Researcher: This site on a cyclic nucleotide-binding domain-containing protein from Betaproteobacteria is largely helical, with leucines and phenylalanines set among polar side chains and loops. How does a minibinder cover the greasy parts while satisfying the polar groups around them?

The target is: METFSKLLSLAKCFKGFGLDDLRSLLSISSKAIWQAGEDAFAEGSDGRDMYIICSGKVNIWRKNGGKKVILASLSEGESFGEMGLIRGTGRSAGATALEETVALRIRYEKLHQAPSAATLLYKNIAQALAERLKIANDIIVFQSQTGAGLPPLSTIGRRHRAK

The starting binder is: MKYFFELTESKFKVQIYAGTAKIGDEEREVLVVDIIYNGYSLILIIYEDPGRFFFELFSDPEDLEEHWEELFEFASKLPEILKLFIKILNEN

Modelled complex:
């Protein structure tokens, strides 16, 4: 019953897959499960595996001054750890489950066994990262237009003109 | 909701989504598979009835006569993939 729902939650990550691509990727995949409060991985740890959330929730965080700063909250159908597949320079953030979380684990060291599926997976990851970069750049442009460095008393005149 | 999962094949476009259907006297969760080839649409319904998967066709097979072997070979892989995914979910 929930099996179909969990399978279909993977659809965004597997865009453009054929049936043989899906089979070969699943053949090198495994289940990951975490309880509430359990770390999938810590910031700075080694690891290159990617995870796709089938059910549950995960926070992505980094430490700033000894405190965890939440960068993102992820749910069903969303992925994390994909930078480990691409870069291999250690985890740039930590990931912690907020509730019981089931994920599909895609192992870096086995990905060469499914080269066609890996090609499609990397394409989908690149597309998602490009979209995130576009959003981040739009925020930077917006912040530069909204008056960083404007003096308080002259801001009204400049805002009218800058519009 | 139209599409949850889209598979791309060289000869087929396959769209898979969840639904409910009355199977006998019971409402069941089903997987709906729409296989599209060269203007044909074949709809398969997949459900579990203890430990088995059943397929039902909702299109006229005569329109697909010369492609039946290819479609059957393709569709025979679906239970294998579902069983593989179930096996993964049941791992310790």
């Amino acid at each position: 019953m929930e099996t179909f729902s969990k399978l279909l939650s993977l659809a965004k990550c597997f865009k453009g897959f054929g049936l043989d691509d899906l089979r070969s990727l699943l053949s090198i995949s495994s289940k990951a499960i975490w309880q509430a409060g359990e770390d999938a991985f810590a910031e700075g740890s080694d690891g290159r595996d990617m995870y796709i959330i089938c059910s549950g929730k995960v926070n992505i965080w980094r430490k700033n001054g000894g405190k965890k700063v939440i960068l993102a909250s992820l749910s069903e159908g969303e992925s994390f750890g994909e930078m480990g597949l691409i870069r291999g320079t250690g985890r740039s953030a930590g990931a912690t489950a907020l509730e019981e979380t089931v994920a599909l684990r895609i192992r870096y060291e086995k990905l060469h066994q499914a080269p066609s599926a890996a090609t499609l997976l990397y394409k989908n990851i690149a597309q998602a990262l490009a979209e995130r970069l576009k959003i981040a750049n739009d925020i930077i442009v917006f912040q530069s237009q909204t008056g960083a460095g404007l003096p308080p008393l002259s801001t009204i005149g400049r805002r009218h003109r800058a519009k | 909701m139209k599409y949850f999962f889209e598979l791309t094949e060289s000869k087929f476009k396959v769209q898979i989504y969840a639904g409910t259907a009355k199977i006998g006297d019971e409402e069941r969760e089903v997987l709906v598979v729409d296989i599209i080839y060269n203007g044909y649409s074949l709809i398969l319904i997949i459900y579990e009835d203890p430990g088995r998967f059943f397929f039902e066709l909702f299109s006229d097979p005569e329109d697909l006569e010369e492609h039946w072997e290819e479609l059957f070979e393709f569709a025979s892989k679906l239970p294998e993939i579902l069983k593989l995914f179930i096996k993964i979910l049941n791992e310790n």

Modeller: The structures and binding effects here are all computed, not measured. At the start, the binder's helix lies against target T3, L19 and L26, its strands meet target F4 and L8, and its loops make backbone hydrogen bonds to target F17 and K31.

Researcher: What does F74L do in the binder's helix?

Modeller: It is predicted to be tolerated, with little change. Leucine packs against target L19 as phenylalanine does, so the aromatic ring seems dispensable. The starting design remains the incumbent.

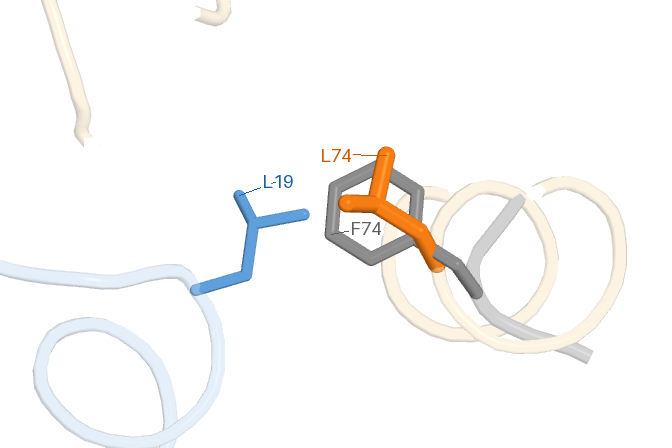
F74L beside target L19, with the old side chain gray, the new one orange and target residues blue. Dashes in these pictures mark polar contacts in a single prediction; only those that persist from model to model count as bonds in the text.

Researcher: And F74N, at the same position?

Modeller: The modelled interface deteriorates sharply, and the binder has no reliable placement. Asparagine offers a small polar amide where phenylalanine covers target L19. Since leucine serves too, the requirement is probably hydrophobic bulk.

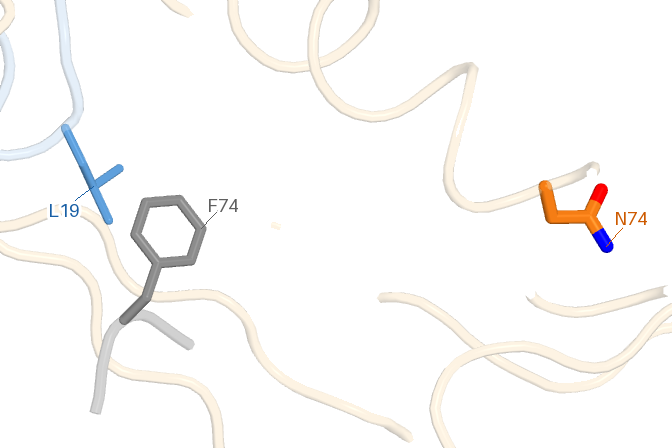
F74N laid onto the earlier pose, with target L19.

Researcher: What about L89A, near the end of that helix?

Modeller: That is predicted to be severely damaging, leaving the pose uncertain. Binder L89 rests against target T3 and K6, and its backbone hydrogen-bonds to target K31. Alanine keeps the backbone groups, so the loss of side-chain packing is the likelier cause.

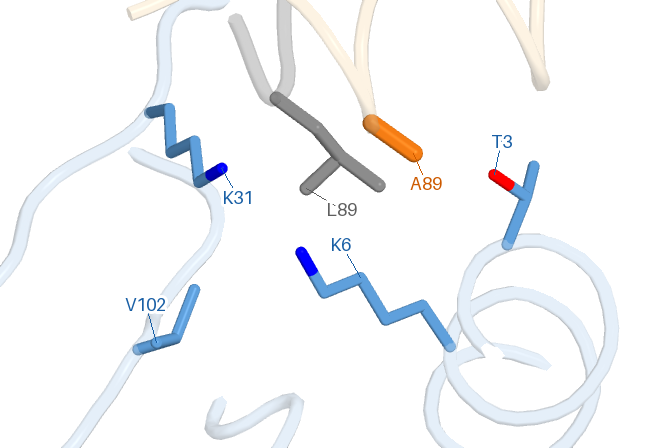
L89A with target T3, K6, K31 and V102.

Researcher: How does I16L fare in the second strand?

Modeller: The modelled interface improves, and this design becomes the incumbent. Isoleucine only grazes target L8, whereas leucine packs against it, perhaps because its branch lies farther from the backbone. Binder A18 also gains contact with target F4, and binder Y3 meets target S5 and hydrogen-bonds to target E76.

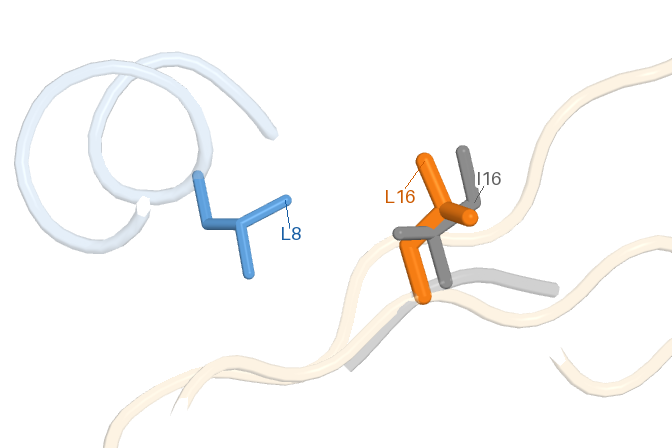
I16L next to target L8.

Researcher: With L16 in place, what comes of F5V+E29Y, both in strands?

Modeller: The pair is predicted to be very damaging. Valine keeps the contacts of binder F5 with target L8 and A11, but misses target F14. In the incumbent, binder E29 hydrogen-bonds to the backbone of target T3, F4 and S5, as suits a carboxylate at the start of a helix. Tyrosine retains a bond to the S5 side chain and touches target M1, but loses those backbone bonds. Either substitution could be responsible.

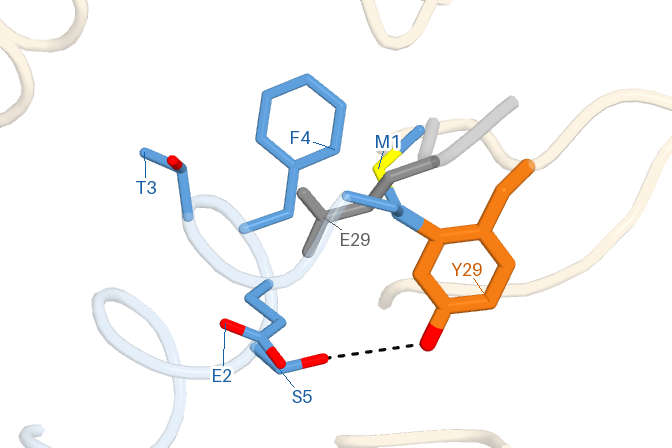
E29Y with target M1, E2, T3, F4 and S5.

Researcher: Take L31F+I88R, in the third strand and the helix.

Modeller: The modelled interface deteriorates greatly, with no trustworthy pose. Binder L31 normally contacts target F4 and L8, while binder I88 nestles against target L26, S29, S30, K31 and L104. A ring may crowd the former spot and arginine may bury a charge in the latter, but their effects cannot be separated.

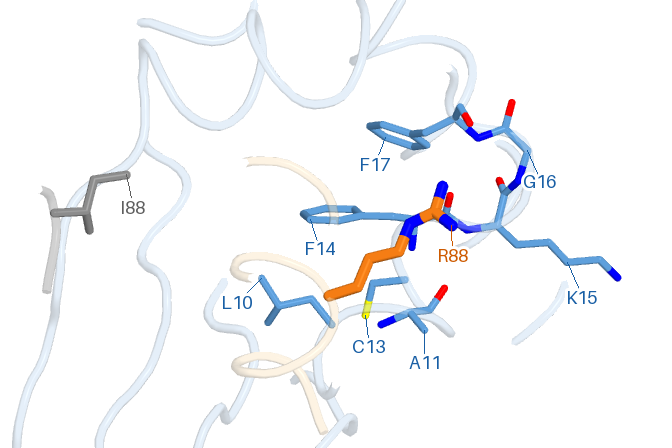
I88R overlaid on the earlier pose, with target L10, A11, F14 and neighbouring residues.

Researcher: What happens with I46V+F85T?

Modeller: Together they are predicted to be highly damaging, and the binder's position becomes unclear. Binder I46, in the fourth strand, only brushes target F4. Binder F85, in the helix, spans target T3, K6, L7, L10 and L26. Small, polar threonine could hardly cover that surface, which makes it the suspect, though this pair alone cannot establish that.

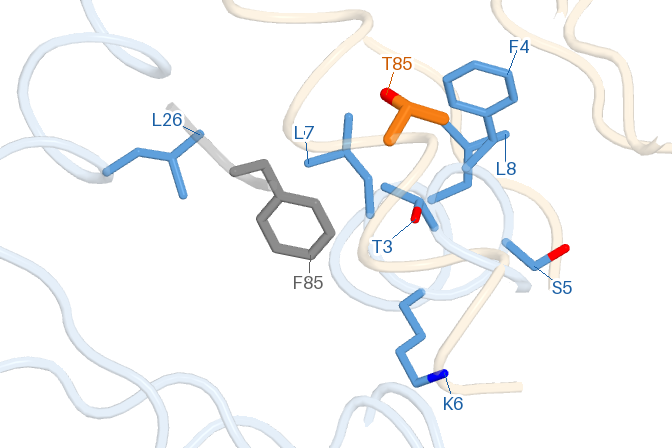
F85T superimposed on the earlier pose, with target T3, K6, L7, L26 and nearby residues.

Researcher: And L84P+L89M, both in the helix?

Modeller: Here the modelled interface deteriorates badly. Proline gives up the packing of binder L84 on target R23, L26 and S27, and may distort the helix because it lacks a backbone NH. Methionine preserves the backbone bond to target K31 but not the packing on target T3 and K6. Both plausibly contribute.

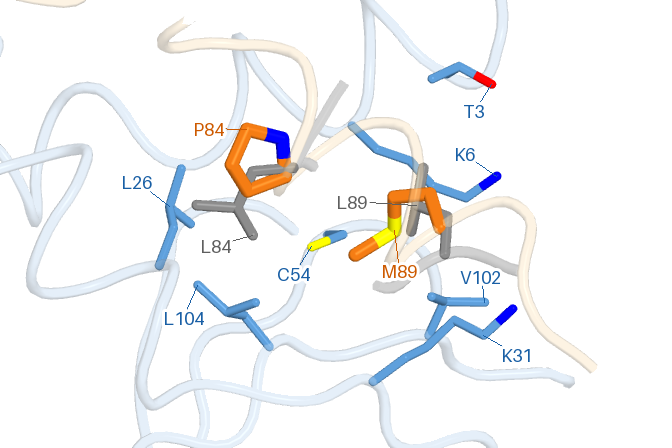
L89M and L84P with target T3, K6, L26, K31, C54, V102 and L104.

Researcher: What is the prediction for F5M+P50R?

Modeller: This design is predicted to be advantageous and takes over as the incumbent. Flexible, nonpolar methionine holds on to target L8 and A11 but lets go of target F14. Position 50, in a binder loop, has no lasting target contact as proline or arginine, and binder Y3 loses its bond to target E76. The contacts don't explain the gain, and neither substitution can be credited alone.

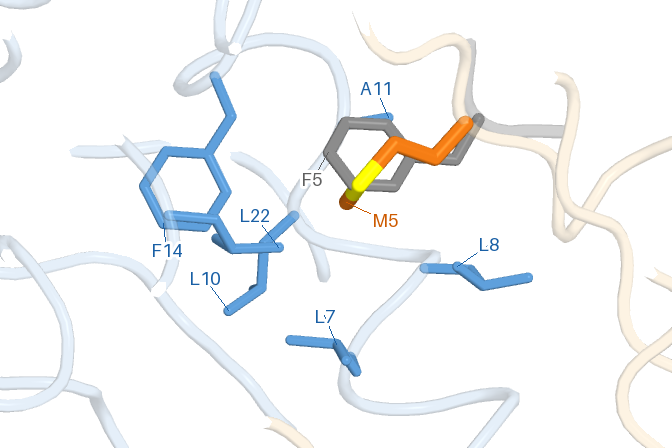
F5M among target L7, L8, L10, A11, F14 and L22.

Researcher: On that background, what does L31D do?

Modeller: It is predicted to be severely damaging, and no dependable pose emerges. Leucine sits against target F4 and L8. Aspartate would shed water to enter that greasy patch, where neither residue can compensate its charge.

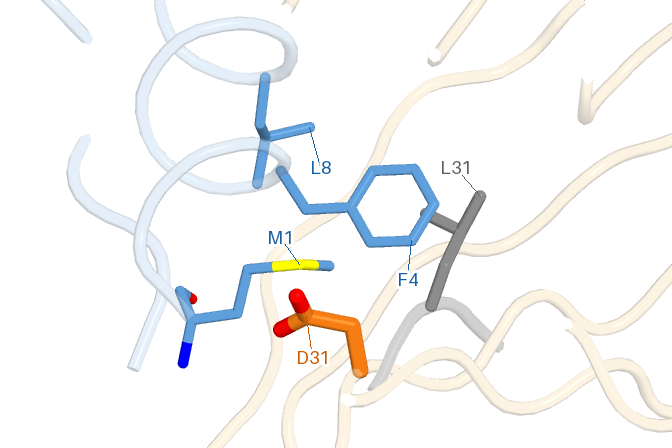
L31D with target M1, F4 and L8.

Researcher: How about F4M+Y47E, in the binder's first and fourth strands?

Modeller: The modelled interface deteriorates markedly. Binder F4 only skims target L8 and A11, and methionine makes no persistent contact. Position 47 grazes target F4 with either side chain. Elsewhere, binder E29 loses its bonds to target S5. Such small direct changes explain little; the aromatics may support the binder's own fold.

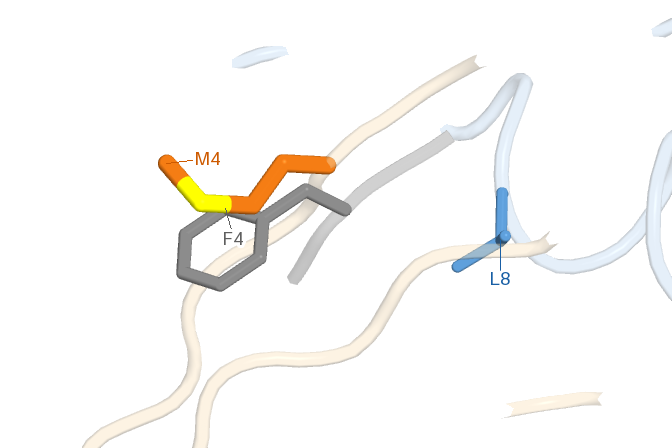
F4M near target L8.

Researcher: What does I46V do by itself?

Modeller: It is predicted to be tolerated, essentially neutral, so the incumbent stays. Valine brushes target F4 just as isoleucine does. That points to F85T as the trouble in the earlier pair, although the background now differs.

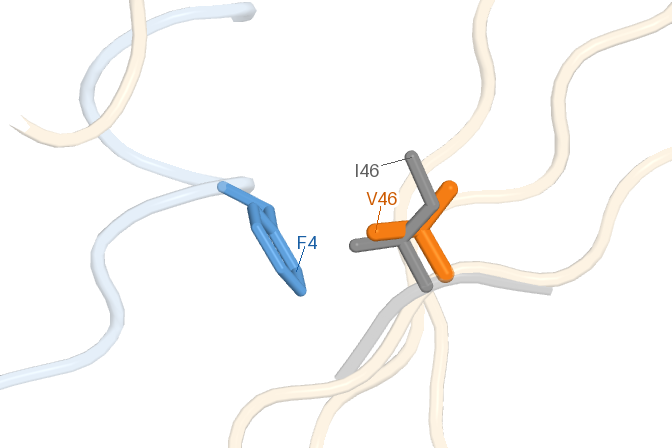
I46V beside target F4.

Researcher: And E9V+L31V?

Modeller: The modelled interface deteriorates steeply, without a credible pose. Binder E9, in a loop, hydrogen-bonds to the backbone of target L19, which a valine side chain cannot do. At position 31, valine may be too short to reach target F4 and L8 as leucine does. The blame could lie with either.

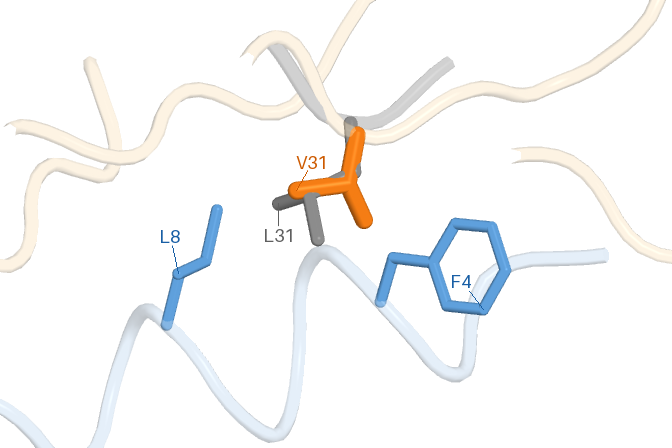
L31V with target F4 and L8.

Researcher: What follows from L44Y+F85W?

Modeller: The modelled interface improves, making this the incumbent. Tryptophan keeps the phenylalanine's packing on target T3, K6, L7, L10 and L26, extends to target C54, and hydrogen-bonds to the backbone of target T3. A larger ring with an NH donor seems to suit this greasy surface with a polar edge. Binder Y3 also regains target E76. Position 44 has no steady target contact before or after, but an indirect contribution from tyrosine remains possible.

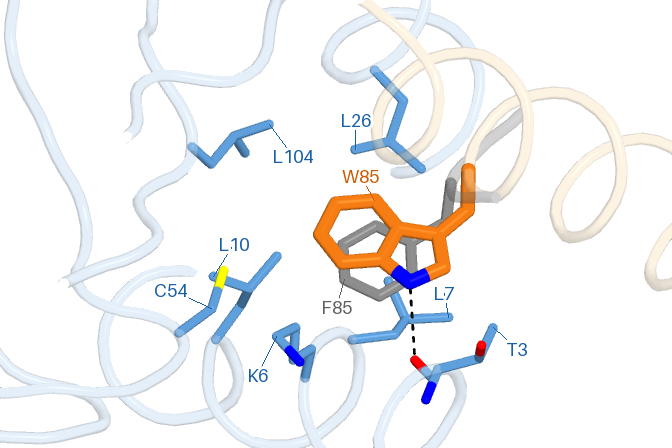
F85W among target T3, K6, L7, L10, L26, C54 and L104.

Researcher: Carrying those forward, what about Y3P+T20Y?

Modeller: That combination is predicted to be strongly damaging, and the binder shifts. Binder Y3, in a loop, lies against target S5 and L8 and hydrogen-bonds to target E76; proline does neither. Position 20, in the second strand, stays out of regular contact either way. Losing Y3 is the visible explanation, though it is not isolated.

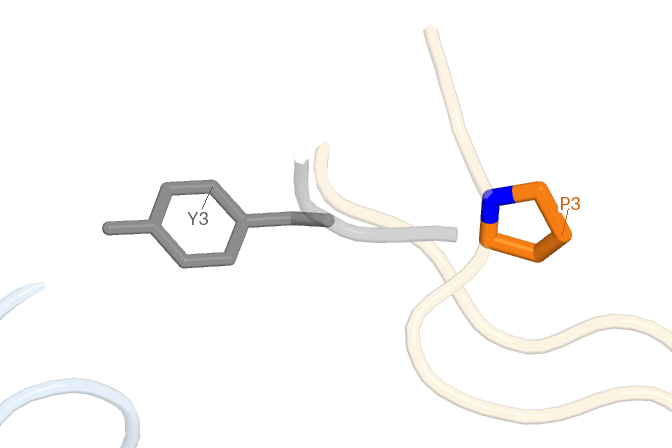
Y3P, with the old binder laid onto the new pose and no target residue close enough to draw.

Researcher: How do the neighbours L7I+T8L fare?

Modeller: With these, the modelled interface deteriorates substantially. Isoleucine at strand position 7 keeps target L19 but trades target F17 for G18. Binder T8, in the adjoining loop, touches target G16 and pairs backbone to backbone with target F17; with leucine, that bond disappears and only glancing contact remains. Either substitution may displace the backbone. Binder W85 also loses its bond to target T3.

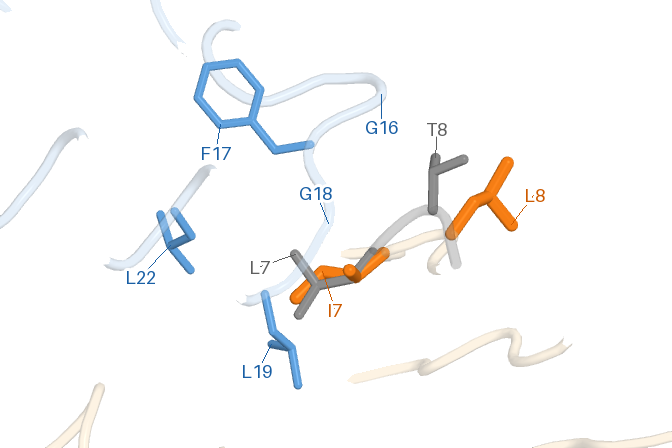
L7I and T8L with target G16, F17, G18, L19 and L22.

Researcher: And Y3P+L82A?

Modeller: It is predicted to be very damaging, again with a shifted pose. Proline merely grazes target E76 and G77 in place of tyrosine's packing and hydrogen bond. Alanine in the helix loses the contact of binder L82 with target F4, and binder M5 leaves target L8, L10 and A11 for F14. Both Y3P designs shift, which implicates proline, but each carries another substitution.

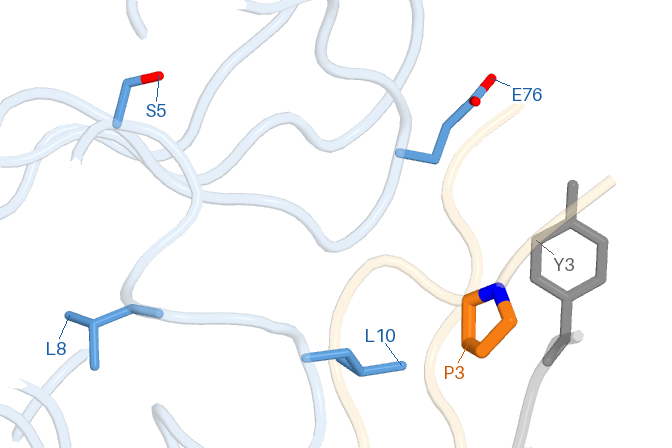
Y3P with target S5, L8, L10 and E76.

Researcher: Which design comes out best overall?

Modeller: The one carrying I16L, F5M+P50R and L44Y+F85W. Its modelled interface is confidently placed and improves greatly on the start.

Its sequence is: MKYFMELTESKFKVQLYAGTAKIGDEEREVLVVDIIYNGYSLIYIIYEDRGRFFFELFSDPEDLEEHWEELFEFASKLPEILKLWIKILNEN

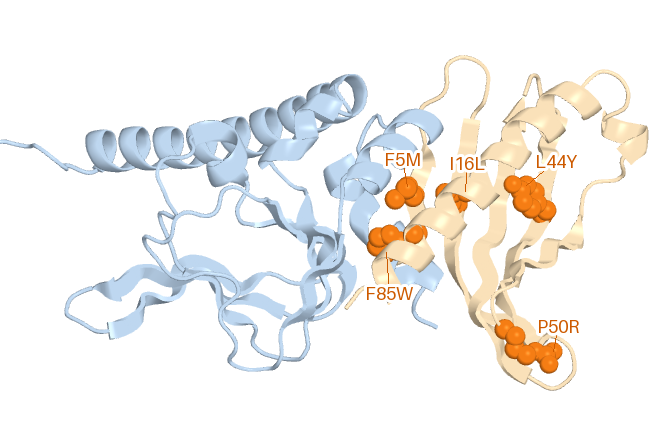
The whole final complex, with the target pale blue, the binder pale orange and side chains that differ from the start as orange spheres.

Researcher: So what does this target want from a binder?

Modeller: The predictions favor hydrophobic coverage bordered by hydrogen bonds to the target's backbone. On the binder's helix, that means a large aromatic at 85, with tryptophan in the best design, and phenylalanine or leucine at 74 against target L19. Binder I81, L84, I88 and L89 continue that face. On the strands, leucines at 16 and 31 and methionine at 5 gather around target L8.

At the edges, the predictions favor keeping binder E29 at the start of the target's first helix, Y3 beside target E76, and T8 and E9 along the backbone of target F17 and L19, though these were only changed in pairs. They most clearly disfavor a small polar residue at 74, aspartate at 31 and alanine at 89. Less certainly, they argue against threonine at 85, arginine at 88 and proline at 3 or 84.